Researcher: The target is a PadR family transcriptional regulator from Actinoplanes.

Target sequence: MPEPTLLILTALSAQPLHGYGIVQSVLLLSGGEVKLRPGLLFGALDRLDQQGLIAVDREDEVGGRVRRYYRLSDRGAAVLAAQPRPRATVAVRPSLAGGAA

Starting nanobody, numbered sequentially along the chain: EVQLLESGGGLVQAGDSLRLSCAASGRTFSIGLFGWFRQAPGKEREFVAAINYNGDRTYYADSVKGRFTISRDNAKNTVYLQMNSLKPEDTAIYYCAAERFTSGGSYYSESSYNYWGQGTQVTVSS

The two are predicted to dock like this:
């Protein structure tokens, strides 16, 4: 599995995120080394969707603009859990991770 | 690559109903928004209706609200436009449009939609 794809799955394992949230989480998880451009992000999300690894968690709409939040599917969570080695991360707790790097 | 094919257009009288269909094929990803746009002769193409990824939100231009109903069947990757109480002003080529699952933008804006059908003519005589 390509490293940017794995980082996206890891980001979504913590919580549902919209596109900008995924970019920021991937940047943080990679120690600043992976900066997803919009085209790269959308291409990866399309592939993950095609593979059944992500789904829409929810949408909201303000002033005609639609914002879509993505989550791991059950299959996506299983694929992530099957990865053979742990990755270095900034956080280890699900929702209140701090200080750990 | 997504290909969109509209059907169901035709010539009807004012007050009649028509149902347009648009089937998406060839896609390798889910479709977010489906939309319908229309272009009358000599006019700019305008927004008609849109429906979100799971069908729980629908959006309509003021001129068609209450008369048109958009729906989608995700198992068939197909969007529908039920047009009731048709008026001569509804005469136009109707275009189906699809947004990539991962795009963003405004449901009424043509630039939010990545794929477009060839259009189907609706003519409402009075």
């Amino acid at each position: 599995m390509p490293e940017p794809t794995l980082l996206i799955l890891t980001a979504l394992s913590a919580q549902p995120l919209h596109g900008y949230g995924i970019v920021q989480s991937v940047l943080l998880l990679s120690g600043g080394e992976v900066k997803l451009r919009p085209g790269l992000l959308f291409g990866a999300l399309d592939r993950l969707d095609q593979q059944g690894l992500i789904a829409v968690d929810r949408e909201d709409e303000v002033g005609g603009r639609v914002r879509r939040y993505y989550r791991l599917s059950d299959r996506g969570a299983a694929v992530l859990a099957a990865q053979p080695r742990p990755r270095a991360t900034v956080a280890v707790r699900p929702s209140l991770a701090g200080g750990a790097a | 690559e997504v290909q969109l094919l509209e059907s169901g257009g035709g010539l009807v009288q004012a007050g009649d109903s028509l149902r347009l269909s648009c089937a998406a094929s060839g896609r390798t990803f889910s479709i977010g928004l489906f939309g319908w746009f229309r272009q009358a002769p000599g006019k700019e193409r305008e927004f008609v209706a849109a429906i979100n990824y799971n069908g729980d939100r629908t959006y309509y231009a003021d001129s068609v609200k209450g008369r048109f109903t958009i729906s989608r069947d995700n198992a068939k990757n197909t969007v529908y436009l039920q047009m009731n109480s048709l008026k001569p002003e509804d005469t136009a080529i109707y275009y189906c449009a699809a947004e990539r699952f991962t795009s963003g933008g405004s449901y009424y804006s043509e630039s939010s939609y990545n794929y477009w059908g060839q259009g189907t003519q609706v003519t409402v005589s009075s």

Modeller: All structures and binding changes here are computed predictions, not measurements.

Researcher: Predict the consequence of F101Y with G105S for target engagement.

Modeller: Probably much weaker engagement. In the binder's CDR3, Phe101 lies against the target's Asp49, Val56, Arg68 and Tyr70, while Gly105 pairs backbones with target Val66. The candidate has no reliable placement, so the added hydroxyl and the loss of flexible glycine are both suspects.

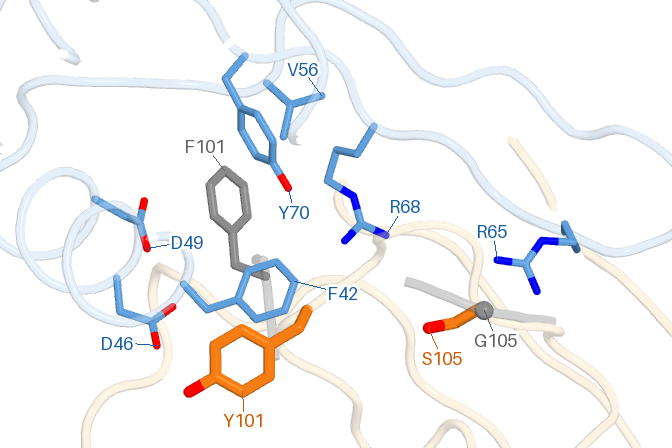
F101Y and G105S on the earlier pose near target Asp49, Val56 and Arg68, with old side chains gray, new ones orange and target residues blue. In every panel, a dashed line is a polar contact in that particular model; the text counts only contacts that most of the models share.

Researcher: Is binding impaired by F29K with F101Y?

Modeller: No, predicted binding is preserved. CDR1's Phe29 only grazes target Asp49, and lysine finds no lasting partner. Tyr101 keeps the ring's contacts and adds hydrogen bonds to target Asp49 and the Ile54 backbone. Backbone bonds from binder Ser30, Gly105 and Tyr107 disappear, perhaps cancelling that gain. We keep the starting design.

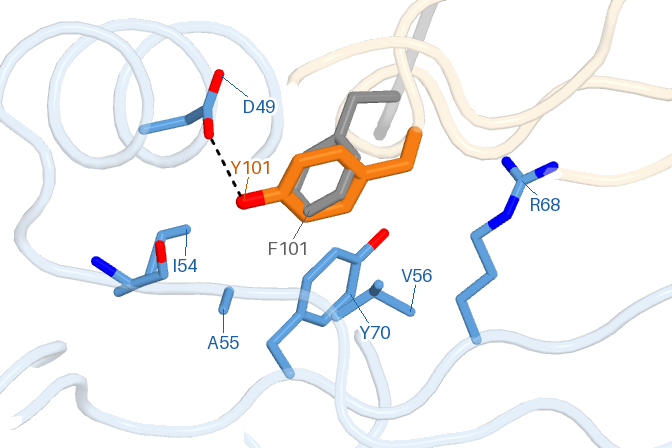
F101Y beside target Asp49, Ile54, Val56 and Tyr70.

Researcher: S30Y with Y107F: good idea or bad idea for binding?

Modeller: Bad idea; predicted binding drops sharply. Binder Ser30 hydrogen-bonds to Asp49 on a target helix, and Tyr107 rests against target Glu61 and Gly64. A bulky ring at 30 might crowd the helix, but without a dependable pose I can't separate the substitutions.

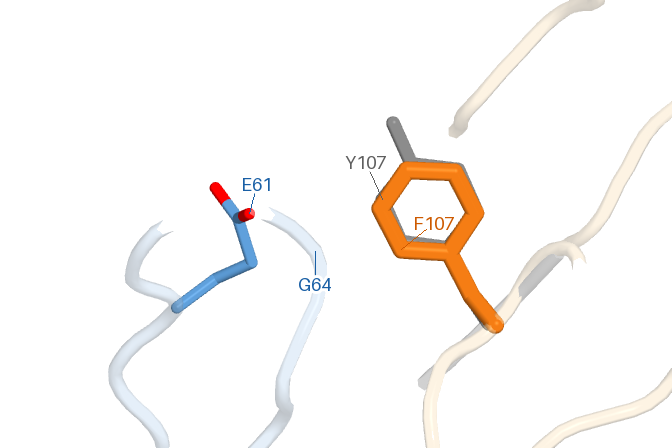
Y107F on the earlier pose, near target Glu61 and Gly64.

Researcher: How would Y53D with Y108W change engagement?

Modeller: It is predicted to weaken greatly, with no clear docking position. CDR2's Tyr53 covers the target's strand residues Val56 and Glu59, and CDR3's Tyr108 touches target Gly64. Aspartate would replace a broad ring with negative charge beside a glutamate, a plausible penalty, though the larger tryptophan may contribute.

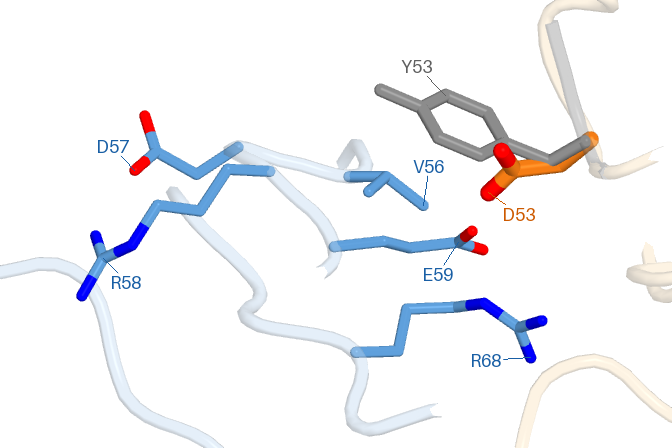
Y53D on the earlier pose, near target Val56, Glu59 and Arg68.

Researcher: Predict the consequence of S30N with F101Y.

Modeller: Probably far weaker engagement, with no trustworthy pose. Binder residues 30 and 101 both contact target Asp49, so enlarging them together may crowd it. Since Tyr101 is tolerated alongside Lys29, the combination may be the trouble.

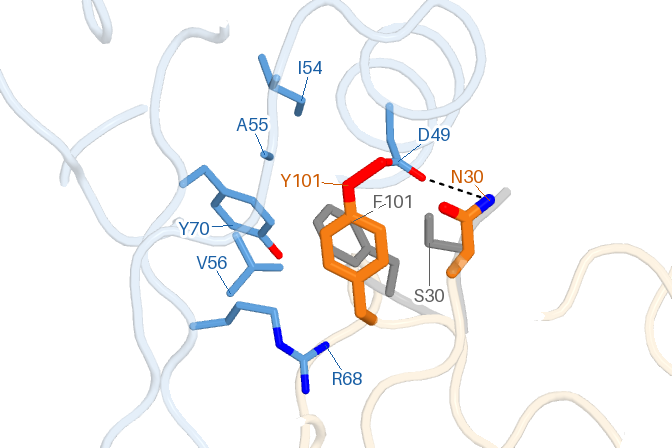
F101Y and S30N, with target Asp49, Val56 and Arg68.

Researcher: Is binding impaired by F101I with Y107L?

Modeller: Not at all; the prediction improves. Ile101 gives up the ring's packing on target Asp49 and Tyr70 but keeps Val56, Arg68 and the backbone hydrogen bonds. Leu107 leaves target Glu61 while retaining its backbone pairing with Gly64. Aromatic rings seem dispensable here, though the contacts don't explain the gain. This becomes the working design.

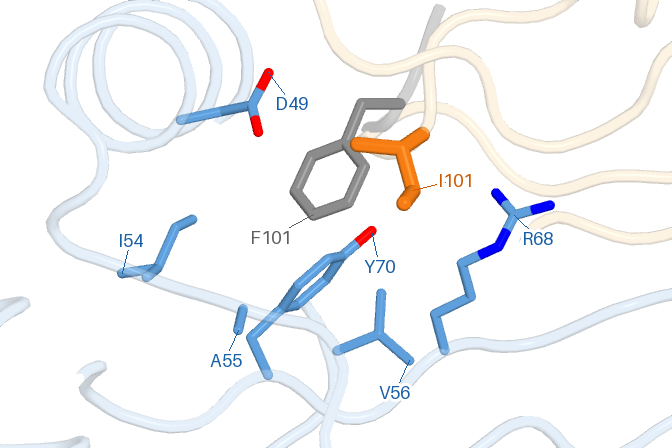
F101I beside target Val56, Arg68 and Tyr70.

Researcher: G32R with G105L: good idea or bad?

Modeller: Bad idea; computed affinity falls steeply, and no pose is convincing. Binder Gly32 brushes target Arg68, so arginine would bring like charges together. Leucine at 105 adds bulk where the binder's backbone meets target Val66. Either could be responsible.

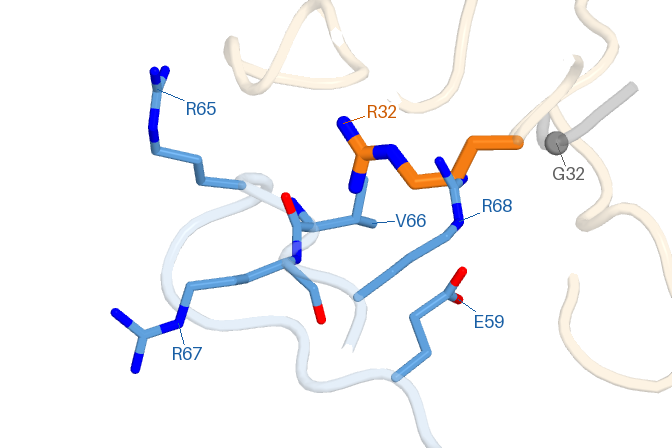
G32R on the earlier pose, near target Arg65, Arg67 and Arg68.

Researcher: How would Y53D with R100L change engagement?

Modeller: It should weaken severely; the placement becomes uncertain. Leucine cannot replace binder Arg100's salt bridge to target Asp46, and Asp53 again removes the ring over target Val56 and Glu59. Suspicion of Asp53 grows, although it never appears alone.

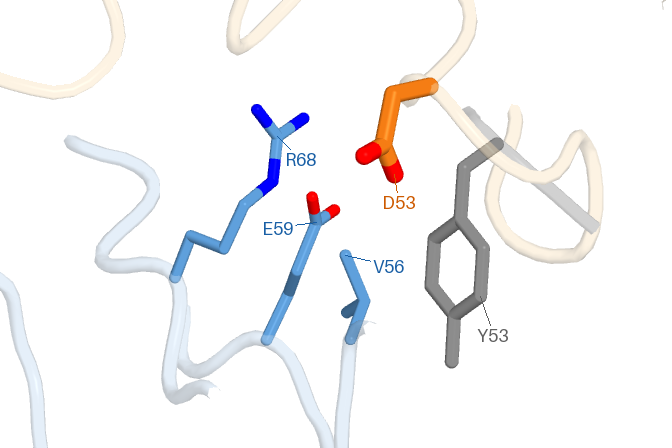
Y53D with target Val56, Glu59 and Arg68.

Researcher: Predict the consequence of S30N with L107S.

Modeller: Probably stronger engagement, in a shifted pose. Binder residue 30 leaves target Asp49; as asparagine, it nestles against Phe42 and hydrogen-bonds to its backbone. Ser107 lets go of target Gly64. Binder Arg27 gains a salt bridge to target Asp46, while binder Glu99 loses its own to Arg68. I infer that releasing CDR3 helps CDR1 settle against the helix. We carry both substitutions forward.

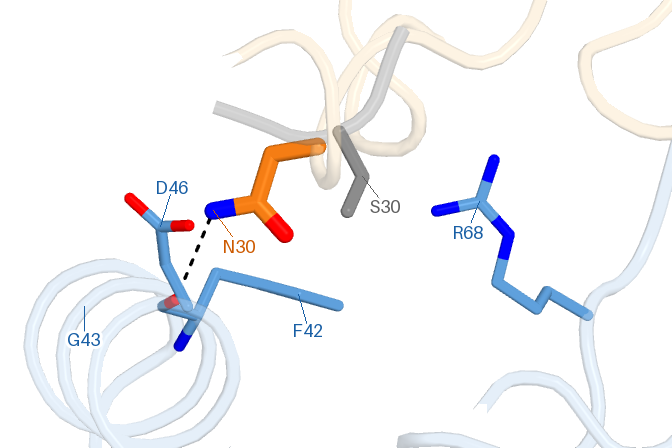
S30N near target Phe42 and Asp46, with the old binder laid onto the new pose.

Researcher: Is binding impaired by N30S with S106Y?

Modeller: Yes, heavily, according to the prediction. The pose moves, and Ser30 returns from target Phe42 to Asp49. CDR3's Tyr106 touches target Gly64 and Arg65, where serine had no stable contact, and binder Glu99 regains its salt bridge. But binder Phe29 leaves target Leu45 and Asp49, so loosening CDR1 may outweigh those gains.

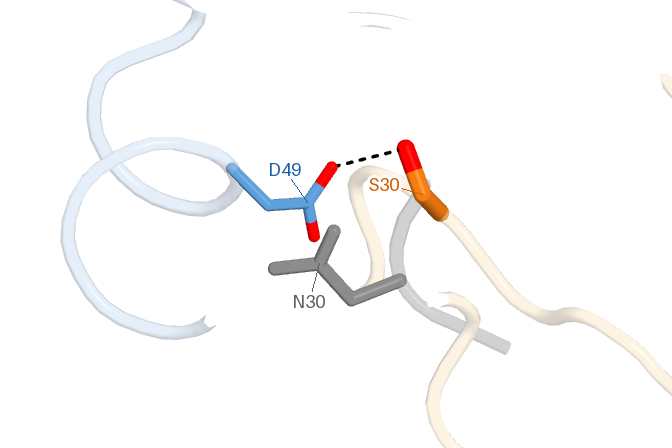
N30S near target Asp49, with the old binder laid onto the new pose.

Researcher: R27T, F29R and I101E together: good idea or bad?

Modeller: Bad idea; expected binding collapses, leaving no credible pose. Threonine cannot reproduce binder Arg27's salt bridges to target Asp46 and Asp49. Binder Phe29 now sits among target Leu45, Ile54, Val56 and Tyr70, and Ile101 against Phe42 and Arg68. Charges probably suit these largely hydrophobic sites poorly, but the blame can't be divided.

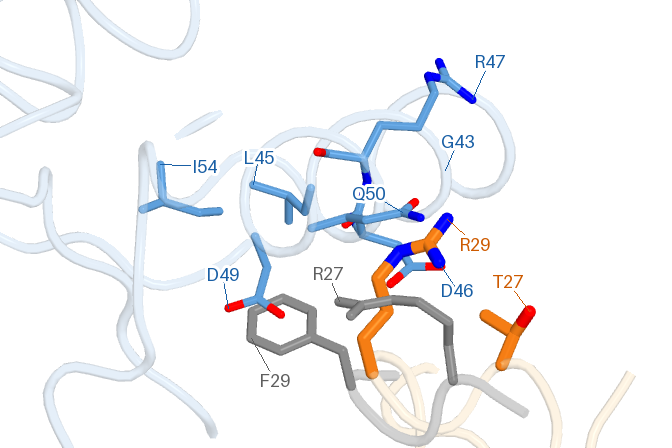
F29R and R27T on the earlier pose, near target Leu45, Asp46 and Asp49.

Researcher: How would F29K with G104N change engagement?

Modeller: It is expected to weaken drastically, with docking unresolved. Lys29 is tolerated in the starting pose, where that position is peripheral, but here it would put charge into the target's Leu45, Ile54 and Val56 patch. Replacing binder Gly104, which skims target Arg65, could also restrict CDR3.

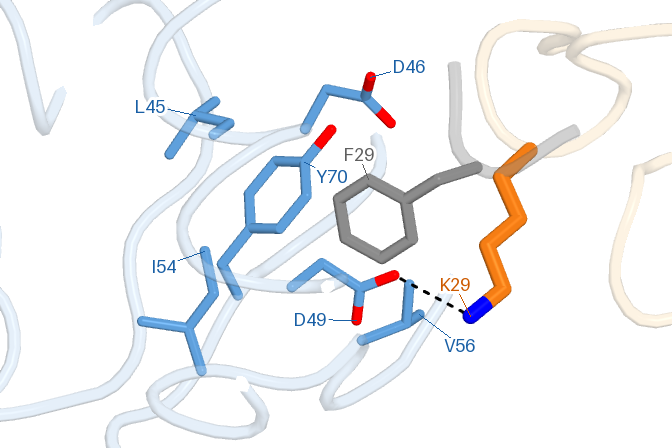
F29K with target Leu45, Ile54, Val56 and Tyr70.

Researcher: Predict the consequence of N30S with R57K.

Modeller: Probably much weaker engagement. In CDR2, lysine loses Arg57's contact with target Asp60. Ser30 again trades target Phe42 for Asp49, the pose shifts, and binder Arg27 releases target Asp46. Both candidates restoring serine fare badly, suggesting Asn30 helps hold CDR1 in place.

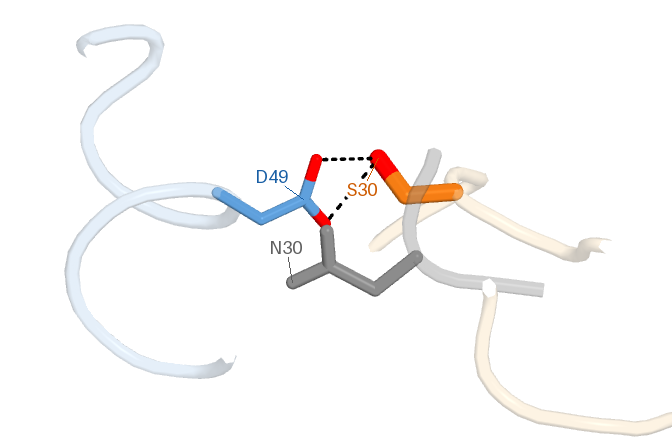
N30S beside target Asp49, with the old binder superposed on the new pose.

Researcher: Is binding impaired by N52D with R57K?

Modeller: Yes, it is modelled as severely impaired, without a settled pose. Binder Asn52 hydrogen-bonds to target Glu59, and aspartate would exchange its donor amide for a probably repulsive charge. Losing Arg57's contact with target Asp60 may add to that.

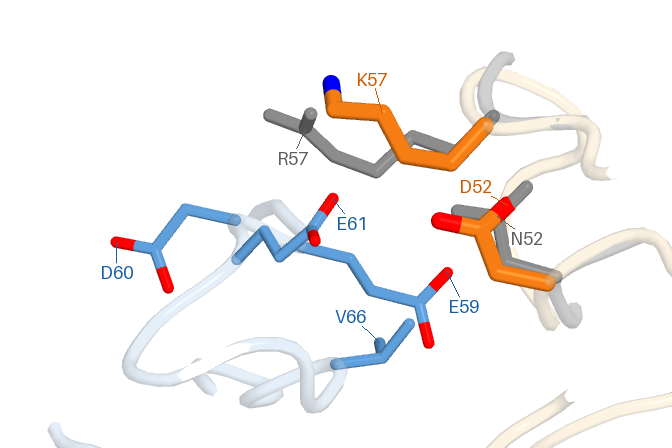
R57K and N52D on the earlier pose, near target Glu59, Asp60 and Glu61.

Researcher: R57K with S107L: good idea or bad?

Modeller: Bad idea; predicted binding drops. Lys57 has no steady partner, while Leu107 restores the backbone pairing with target Gly64. The binder shifts, its Asn30 moving to target Asp49 and its Arg27 leaving Asp46. Regaining that CDR3 contact seems to cost CDR1 its better position.

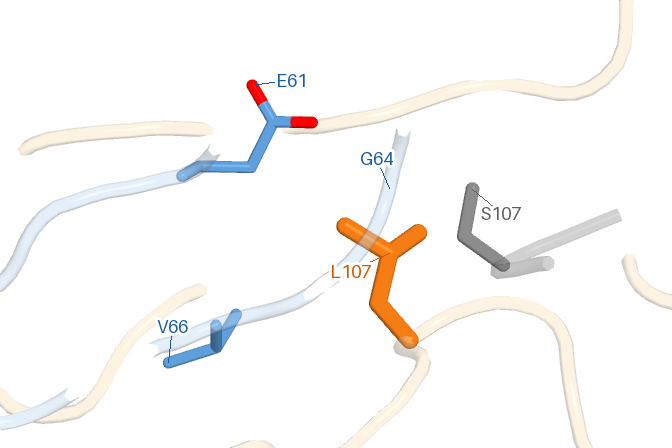
S107L beside target Glu61, Gly64 and Val66.

Researcher: How would S106Y with S107L change engagement?

Modeller: It likely weakens engagement. Where neither serine holds the target, Tyr106 meets Gly64 and Arg65, and Leu107 meets Glu61, Gly64 and Val66. Yet binder Asn30 again moves to target Asp49, and Arg27 abandons Asp46. Leu107 is the shared substitution, so it probably drives this shift.

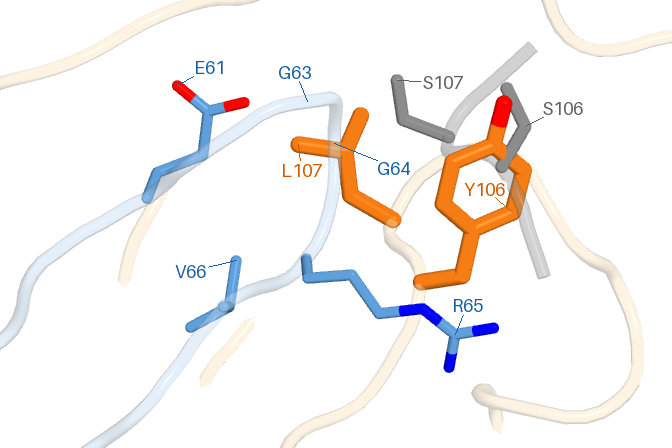
S107L and S106Y beside target Glu61, Gly64, Arg65 and Val66.

Researcher: Predict the consequence of R57K, E99L and S106Y together.

Modeller: Probably stronger engagement, and we keep all three. In an adjusted pose, Tyr106 hydrogen-bonds to target Glu59 and pairs backbones with Val66. Binder Ser103 and Gly105 gain backbone bonds to target Tyr20 and Arg65, respectively, while binder Asn52 and Asn54 release Glu59. Lys57 gives up target Asp60, and Leu99, like the glutamate it replaces, has no persistent contact. Tyr106 may pay off because Asn30 and Ser107 remain, but no substitution earns sole credit.

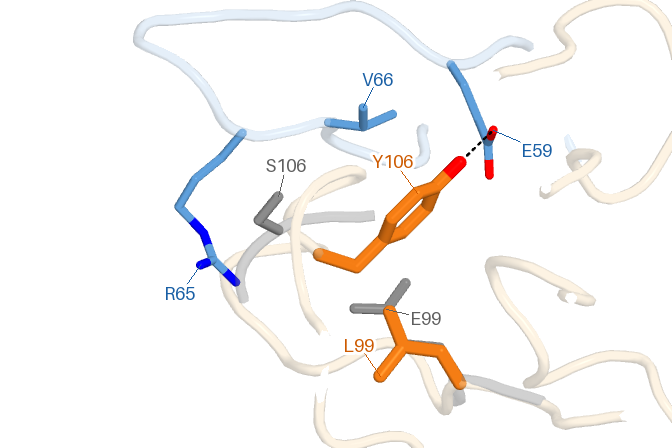
S106Y and E99L, with target Glu59, Arg65 and Val66 and the old binder laid onto the new pose.

Researcher: Which design is best overall?

Modeller: That last candidate, carrying S30N, R57K, E99L, F101I, S106Y and Y107S. Its predicted binding is far better than the start's, with a confidently modelled interface.

Final sequence: EVQLLESGGGLVQAGDSLRLSCAASGRTFNIGLFGWFRQAPGKEREFVAAINYNGDKTYYADSVKGRFTISRDNAKNTVYLQMNSLKPEDTAIYYCAALRITSGGYSYSESSYNYWGQGTQVTVSS

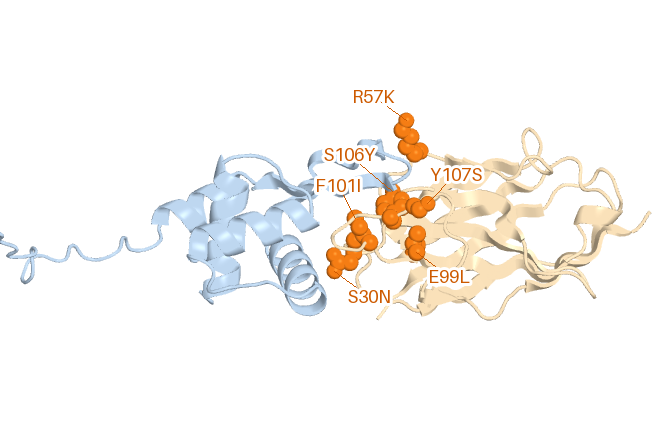
The final complex, with the target pale blue, the binder pale orange and side chains differing from the start as orange spheres.

Researcher: What does this target want from a binder?

Modeller: The predictions favor CDR1 seated against the target's helix: a positive Arg27 for Asp46 and Asp49, a hydrophobic Phe29 among Leu45, Ile54, Val56 and Tyr70, and Asn30's amide at the Phe42 backbone. Binder Ile101 adds aliphatic packing on target Phe42 and Arg68.

Along the target's strands, they favor tyrosines at binder positions 53, 106 and 108, offering rings to the Val56, Glu59, Glu61 and Val66 surface, with hydroxyls available for the glutamates. Glycines at 104 and 105 let the binder's backbone reach target Arg65, and a small serine at 107 appears to permit this pose.

With the caution that the substitutions come in combinations, the predictions argue against acidic residues at binder positions 52 and 53, charge at 29 or 101 in this pose, and side chains replacing the glycines at 32, 104 and 105. They also disfavor restoring Ser30 or Leu107, whose local contacts seem to cost CDR1 its hold on the helix.